Interviewer: A leucine stands out at this site, a greasy side chain on a helix that also carries glutamates. The target is bacterial 2-amino-4-hydroxy-6-hydroxymethyldihydropteridine pyrophosphokinase, with this sequence: MCRVFIGLGGNLGEPLARFLEVRQAFADHPQITVVASSPLYRTAPVGGPAGQPDYLNAVLELATRLPPLELLEYCLELERRGGRRREVRWGARTIDIDLLLVDNLICSTSRLTLPHPHLHERSFVLQPLADLAADLIHPRSGRMVSEILTSLPRAAGDIQLQGAW

The starting design is an 83-residue minibinder: EIEIELANGRRVALDDDEFLFWIAWMAAHYEDVPDDADERDLRRDARHMRRNRDVVRRAAARNRRLVRRYLRALRRLEERLRQ

The two are predicted to dock like this:
Amino acid sequence: MCRVFIGLGGNLGEPLARFLEVRQAFADHPQITVVASSPLYRTAPVGGPAGQPDYLNAVLELATRLPPLELLEYCLELERRGGRRREVRWGARTIDIDLLLVDNLICSTSRLTLPHPHLHERSFVLQPLADLAADLIHPRSGRMVSEILTSLPRAAGDIQLQGAW
Amino acid sequence: EIEIELANGRRVALDDDEFLFWIAWMAAHYEDVPDDADERDLRRDARHMRRNRDVVRRAAARNRRLVRRYLRALRRLEERLRQ
């Protein structure tokens, strides 16, 4: 069994409903156990067109024996389910599912990079990750998640705790 | 590119590095089978590894030791499941 962290993000449609469906899908998978869920966080969109809705973000902790590539393929399938719903005509995704960490594995292939390449830059991922595993060591930098989070430039007021889900 | 079959039956094309990584994962993860392992899980895993046995064997020119580890792990699963 490997300890896995999954980032969830979304700002289109009903992102909480999508998060709940995704968490349930992981829980229903015979080879995956959902160990924990972080609180939800709301963040202002960074860059892009004005008027975008705020993002919701959360992190899931899973336990699984699935190879990372097979887990990635399942995450992509779940994203397609969210984006392929009848209310979305252009194939736009209503949820992003990011594979953040698989134990202390370091890997870089054409479709899979672990740890996630932007994890160390994103307070909206690091904050919910820290809620689950603040003392977890980022395998590339050797720094605790909490140390990385506090070292980031001010994201003052951009990340708001929404609560449990 | 090398095509493998996932546990759910879907096929995915892997580049060389991804394929060797996948082989290494399968060999290491199933090399030691706990005594209390669920037999249904072991049967699923053995079937999955068996479906990819021929494609894995074709990697022997690139990494014979890794291919041998994979095949050894599969053989151990099959031995455990024999009645």

How should I read what you say about them?

Designer: Every structure and binding effect here is computed, and none is an experimental measurement. The starting design has no reliable placement on the target, and each mutant is compared with the incumbent, the best design so far.

Interviewer: What does D17E+D45E do?

Designer: Predicted binding is greatly improved, and this mutant becomes the incumbent. The binder now has a defined position. Its Glu45, in the second helix, lies against target Arg65 and forms a salt bridge, while its Glu17, in the first helix, only grazes target Ser108. Glutamate keeps aspartate's charge and adds a methylene, so the extra reach may be what helps.

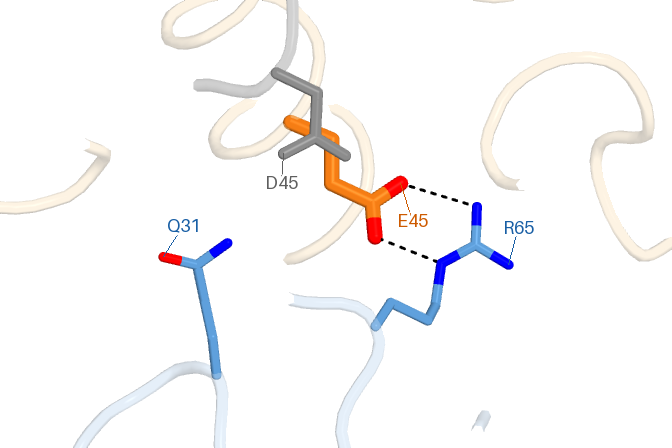
D45E beside target Gln31 and Arg65, with the old side chain gray, the new one orange and target residues blue. Only one of the repeated predictions is pictured each time, with dashes for its possible hydrogen bonds; the text counts only contacts that most of the models share.

Interviewer: How does R10D+W22L fare?

Designer: It is a far poorer predicted binder, with no dependable placement. In the incumbent, Arg10 on the second strand pairs with target Glu73, despite lying near target Arg80, and Trp22 rests on target Pro67 while hydrogen bonding to target Glu70. Aspartate could repel Glu73, and leucine lacks the indole's hydrogen bond donor, so either mutation might be responsible.

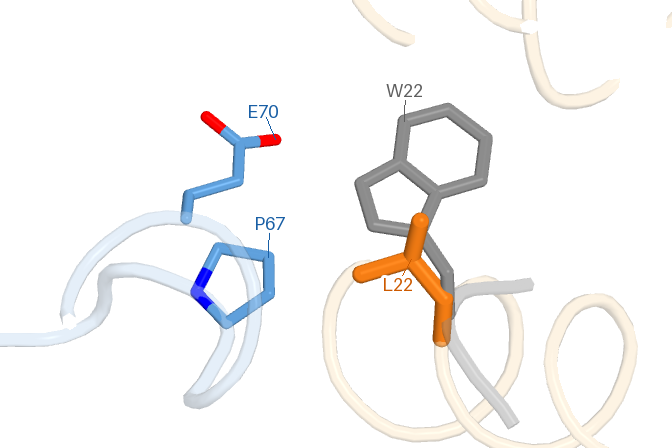
W22L laid onto the earlier design's pose, with target Pro67 and Glu70.

Interviewer: And W25F+Y30L?

Designer: The predicted effect is strongly negative. Binder Trp25 ordinarily nestles among target Cys2, Leu66, Pro67, Pro68 and Val102 and hydrogen bonds to the backbone of target Arg65, a residue that binder Tyr30 also leans on. With both shrunk and stripped of their polar groups, the binder finds no convincing position. This patch plausibly needs large aromatics, though the two effects aren't separated.

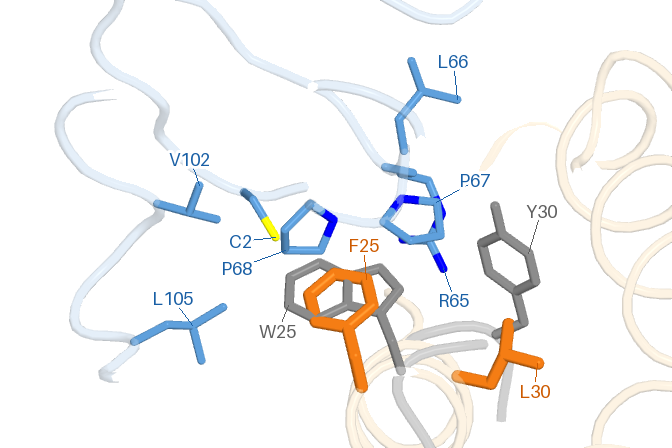
W25F+Y30L with target Cys2, Arg65, Leu66, Pro67, Pro68 and Val102.

Interviewer: What happens with L6R?

Designer: The modelled interaction gets much weaker, so the incumbent stays. Binder Leu6, on the first strand, sits against target Glu70 and Glu73. Arginine looks like a natural partner for those acids, yet the mutant cannot be placed reliably. Glutamates also have nonpolar stems, and a compact leucine may fit them better.

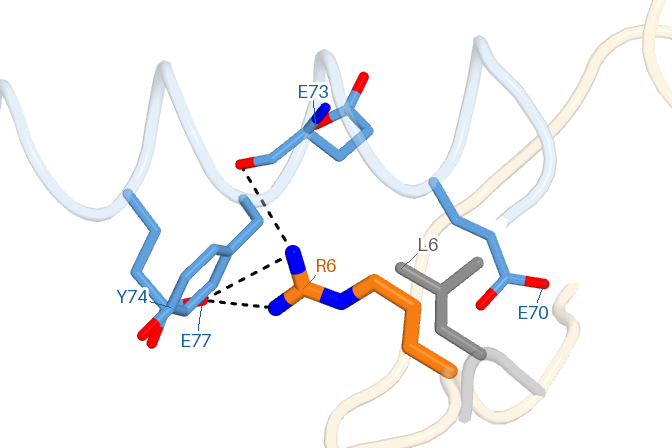
L6R near target Glu70, Glu73, Tyr74 and Glu77.

Interviewer: What about the reversion E17D?

Designer: Predicted binding is essentially unchanged, and the incumbent keeps Glu17. The shorter aspartate gives up a faint touch on target Ser108. Since this mutant differs from the start only by D45E, the earlier gain can be traced to binder Glu45.

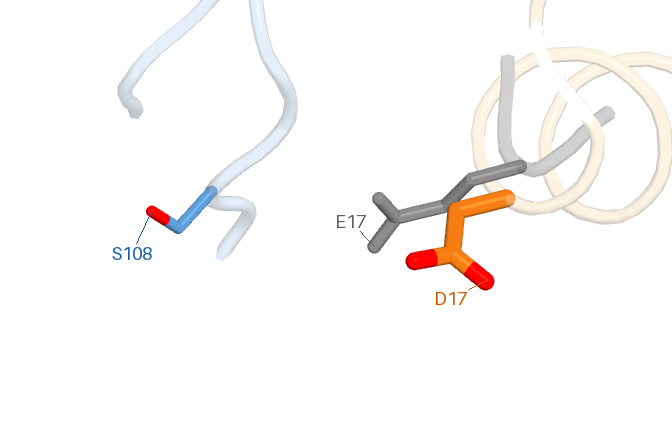
E17D beside target Ser108.

Interviewer: How does A7Q turn out?

Designer: It is predicted to be advantageous and is carried forward. Binder Ala7, in a loop, offers only a backbone hydrogen bond to target Glu70. Glutamine keeps that bond, lies along Glu70 and reaches target Gln31 with a hydrogen bond, which probably accounts for the gain.

Contacts also shift elsewhere. Binder Leu6 and Trp22 take over from binder Glu18 at target Leu69, the helical leucine you mention. Trp22 leaves target Pro67, and binder Phe21 trades target Pro68 for Thr109.

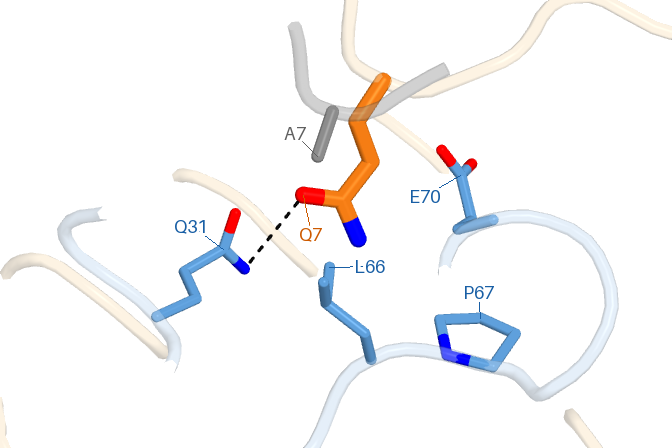
A7Q with target Gln31, Leu66, Pro67 and Glu70.

Interviewer: What does L6R do in this background?

Designer: Predicted binding is sharply reduced. Binder Leu6 now touches target Leu69 as well as Glu70 and Glu73, and with arginine no trustworthy complex emerges. A charged group would seem a poor substitute in a contact between leucines.

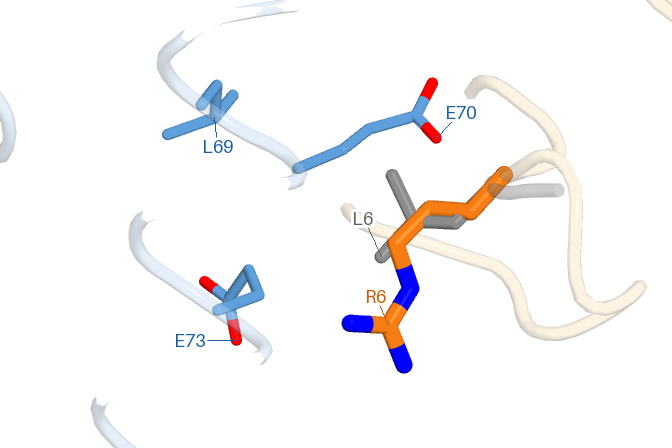
L6R facing target Leu69, Glu70 and Glu73.

Interviewer: And E18L+F21M?

Designer: That pair is predicted to be very damaging. Binder Glu18 hydrogen bonds to target Ser110 and the backbone of target Arg111, and forms a salt bridge with that arginine. Leucine stays against target Thr109 and Arg111 but supplies none of those polar links. At binder position 21, methionine keeps target Cys107 and Thr109 but loses Leu105.

Binder His29 gains target Arg65, while binder Leu6 and Trp25 lose target Leu69 and Pro67, respectively. I suspect the missing polar network, but neither mutation is seen alone.

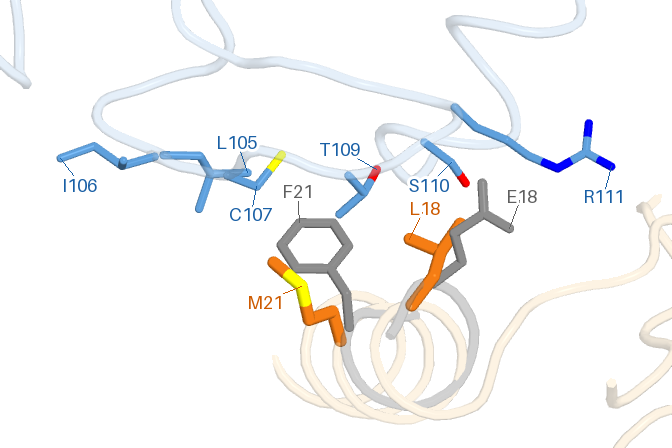
E18L+F21M along target Leu105, Cys107, Thr109, Ser110 and Arg111.

Interviewer: What comes of R11A?

Designer: It is predicted to be tolerated, with no real gain, so the incumbent stands. Neither arginine nor alanine at this position on the binder's second strand makes lasting contact with the target.

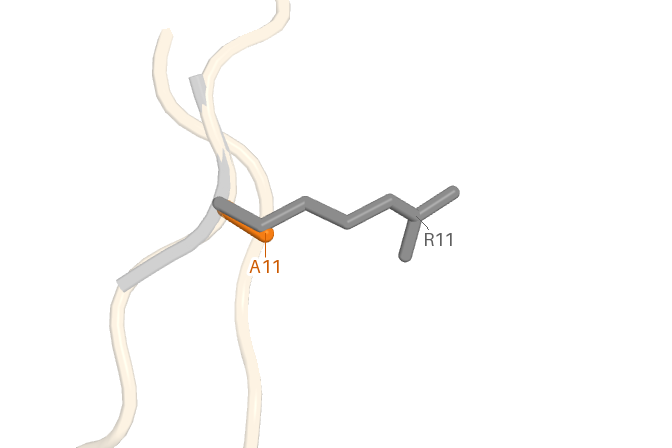
R11A, with no target residue close enough to draw.

Interviewer: How about E1M+H48Y?

Designer: The modelled interaction gets stronger, and both mutations enter the incumbent. Binder His48 hydrogen bonds to target Glu70. Tyrosine does too, and also lays its ring against target Pro67 and Glu70. Binder residue 1 has no persistent target contact in either form. Aromatic rings pair well with proline, so Tyr48 is the likelier contributor, although nothing isolates it.

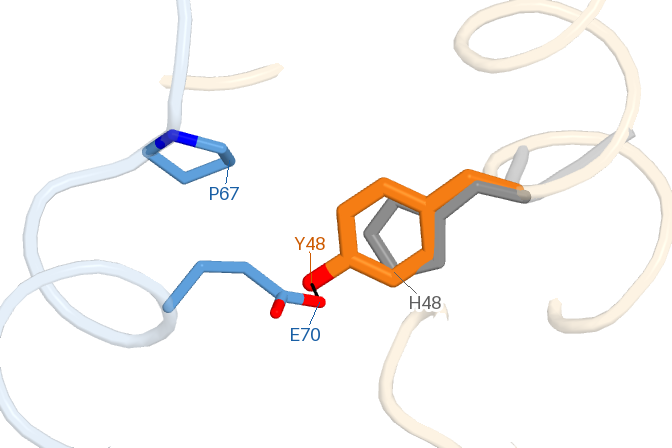
H48Y beside target Pro67 and Glu70.

Interviewer: What does R11A do on this incumbent?

Designer: Here the predicted effect is positive, and Ala11 is kept. The position still has no consistent partner on the target, before or after, so the contacts don't explain the gain. The same mutation can evidently fare differently in different backgrounds.

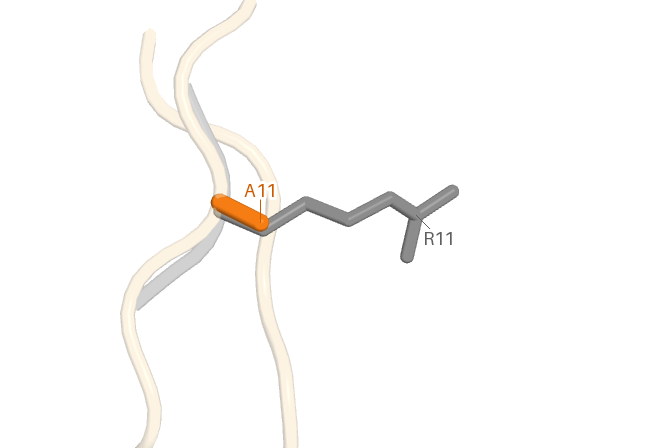
R11A on the binder, with no target residue within drawing range.

Interviewer: And L6R with those changes in place?

Designer: The mutant is a much poorer predicted binder. Leucine's fit against target Leu69, Glu70 and Glu73 gives way to a complex with no settled arrangement. The gains elsewhere apparently cannot compensate.

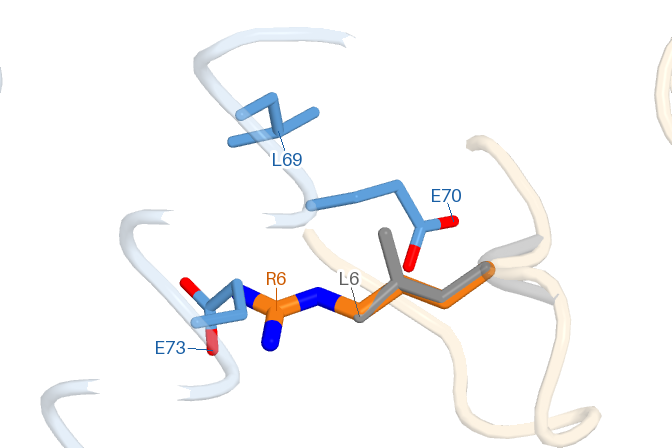
L6R laid onto the earlier design's pose, with target Leu69, Glu70 and Glu73.

Interviewer: Where does F21L+E45M land?

Designer: Predicted binding is about the same, and the pair isn't adopted. Binder Phe21 covers target Leu105 and Cys107, whereas leucine reaches only Cys107. Binder Met45 gives up glutamate's contact and salt bridge with target Arg65 and settles on target Pro67, while binder Pro34 picks up Arg65. New packing may offset the losses, so that salt bridge appears replaceable here.

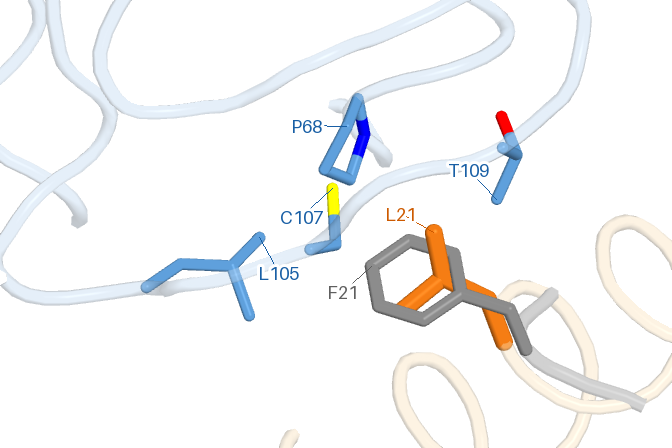
F21L with target Pro68, Leu105, Cys107 and Thr109.

Interviewer: What is the result of V12L+M49L?

Designer: Predicted binding is reduced. Binder Val12 touches target Glu73, and leucine extends to target Leu69 and Arg111 as well, but binder Leu6 loses its hold on Leu69. Binder position 49 has no stable target contact either way. The bigger Leu12 might crowd Leu6, or Leu49 might disturb the binder's own packing.

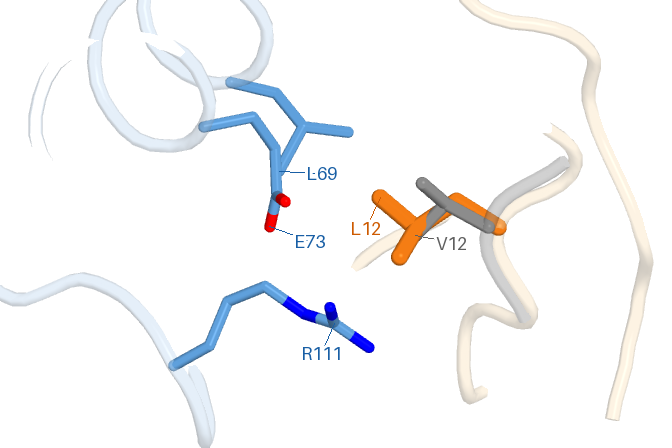
V12L among target Leu69, Glu73 and Arg111.

Interviewer: How does L6R+A37L do?

Designer: The predicted effect is heavily negative. Binder Arg6 stays against target Glu70 and Glu73 and forms a salt bridge with Glu70, but loses target Leu69. Meanwhile binder Arg10 loses its bridge to Glu73, binder Trp22 leaves Leu69, and binder Met26 leaves target Pro67.

Binder Leu37, unlike the alanine it replaces, reaches target Arg65, as does binder Pro34, and binder Phe21 and Trp25 gain target Pro68 and Cys2, respectively. I infer that these additions don't repay the disruption along the target helix.

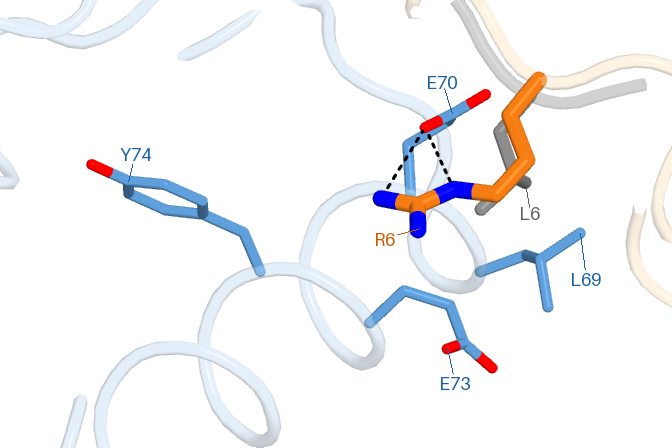
L6R beside target Leu69, Glu70, Glu73 and Tyr74.

Interviewer: And L6R+D16R?

Designer: The modelled interaction becomes far weaker, and the incumbent remains. Binder Leu6 normally meets target Leu69, Glu70 and Glu73, while binder Asp16 has no regular partner on the target. The mutant has no credible placement. L6R alone does as much, so the effect of D16R can't be judged.

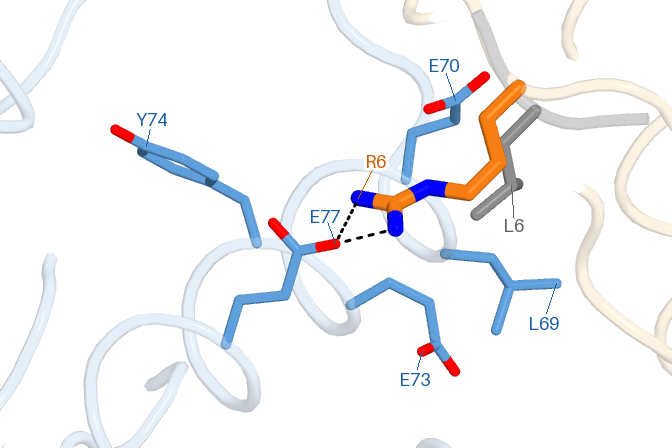
L6R with target Leu69, Glu70, Glu73, Tyr74 and Glu77.

Interviewer: Which design is best overall?

Designer: The one carrying E1M+A7Q+R11A+D17E+D45E+H48Y. It is a far better predicted binder than the start, with a confidently modelled interface. Its sequence is: MIEIELQNGRAVALDDEEFLFWIAWMAAHYEDVPDDADERDLRREARYMRRNRDVVRRAAARNRRLVRRYLRALRRLEERLRQ

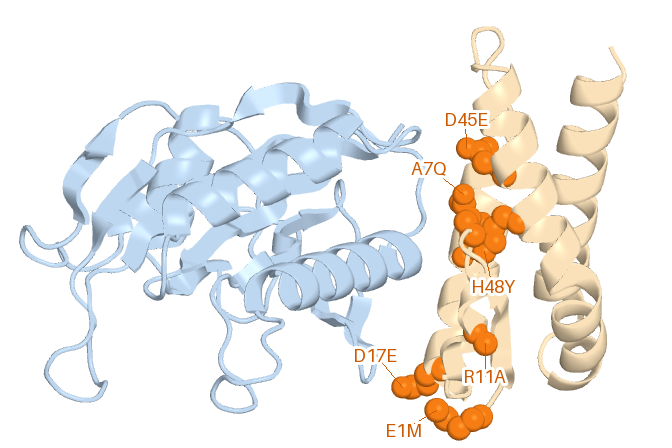
The whole final complex, with the target pale blue, the binder pale orange and side chains that differ from the start as orange spheres.

Interviewer: So what does this target want from a binder?

Designer: The predictions favor nonpolar cover for the target's Leu69, Glu70 and Glu73, supplied by binder Leu6, Val12, Leu14 and Trp22. Polar partners accompany it: binder Gln7 bonds to target Gln31 and Glu70, and binder Arg10 pairs with target Glu73.

Around target Pro67 they favor large aromatics, namely binder Trp25 and Tyr48, with binder Tyr30 bonding to the backbone of target Arg65, though the evidence for these comes from paired mutations. Binder position 45 seems to need reach, since glutamate beats aspartate and methionine is tolerated alongside F21L. Target Leu105 and Cys107 suit a hydrophobic residue at binder position 21, and the target loop at Ser110 and Arg111 suits an acidic hydrogen bond acceptor such as binder Glu18.

The predictions argue most consistently against arginine at binder position 6, however acidic its surroundings look. Less certainly, they argue against shrinking the binder's interface tryptophans, reversing the charge of its Arg10, enlarging its Val12 or making its Glu18 nonpolar.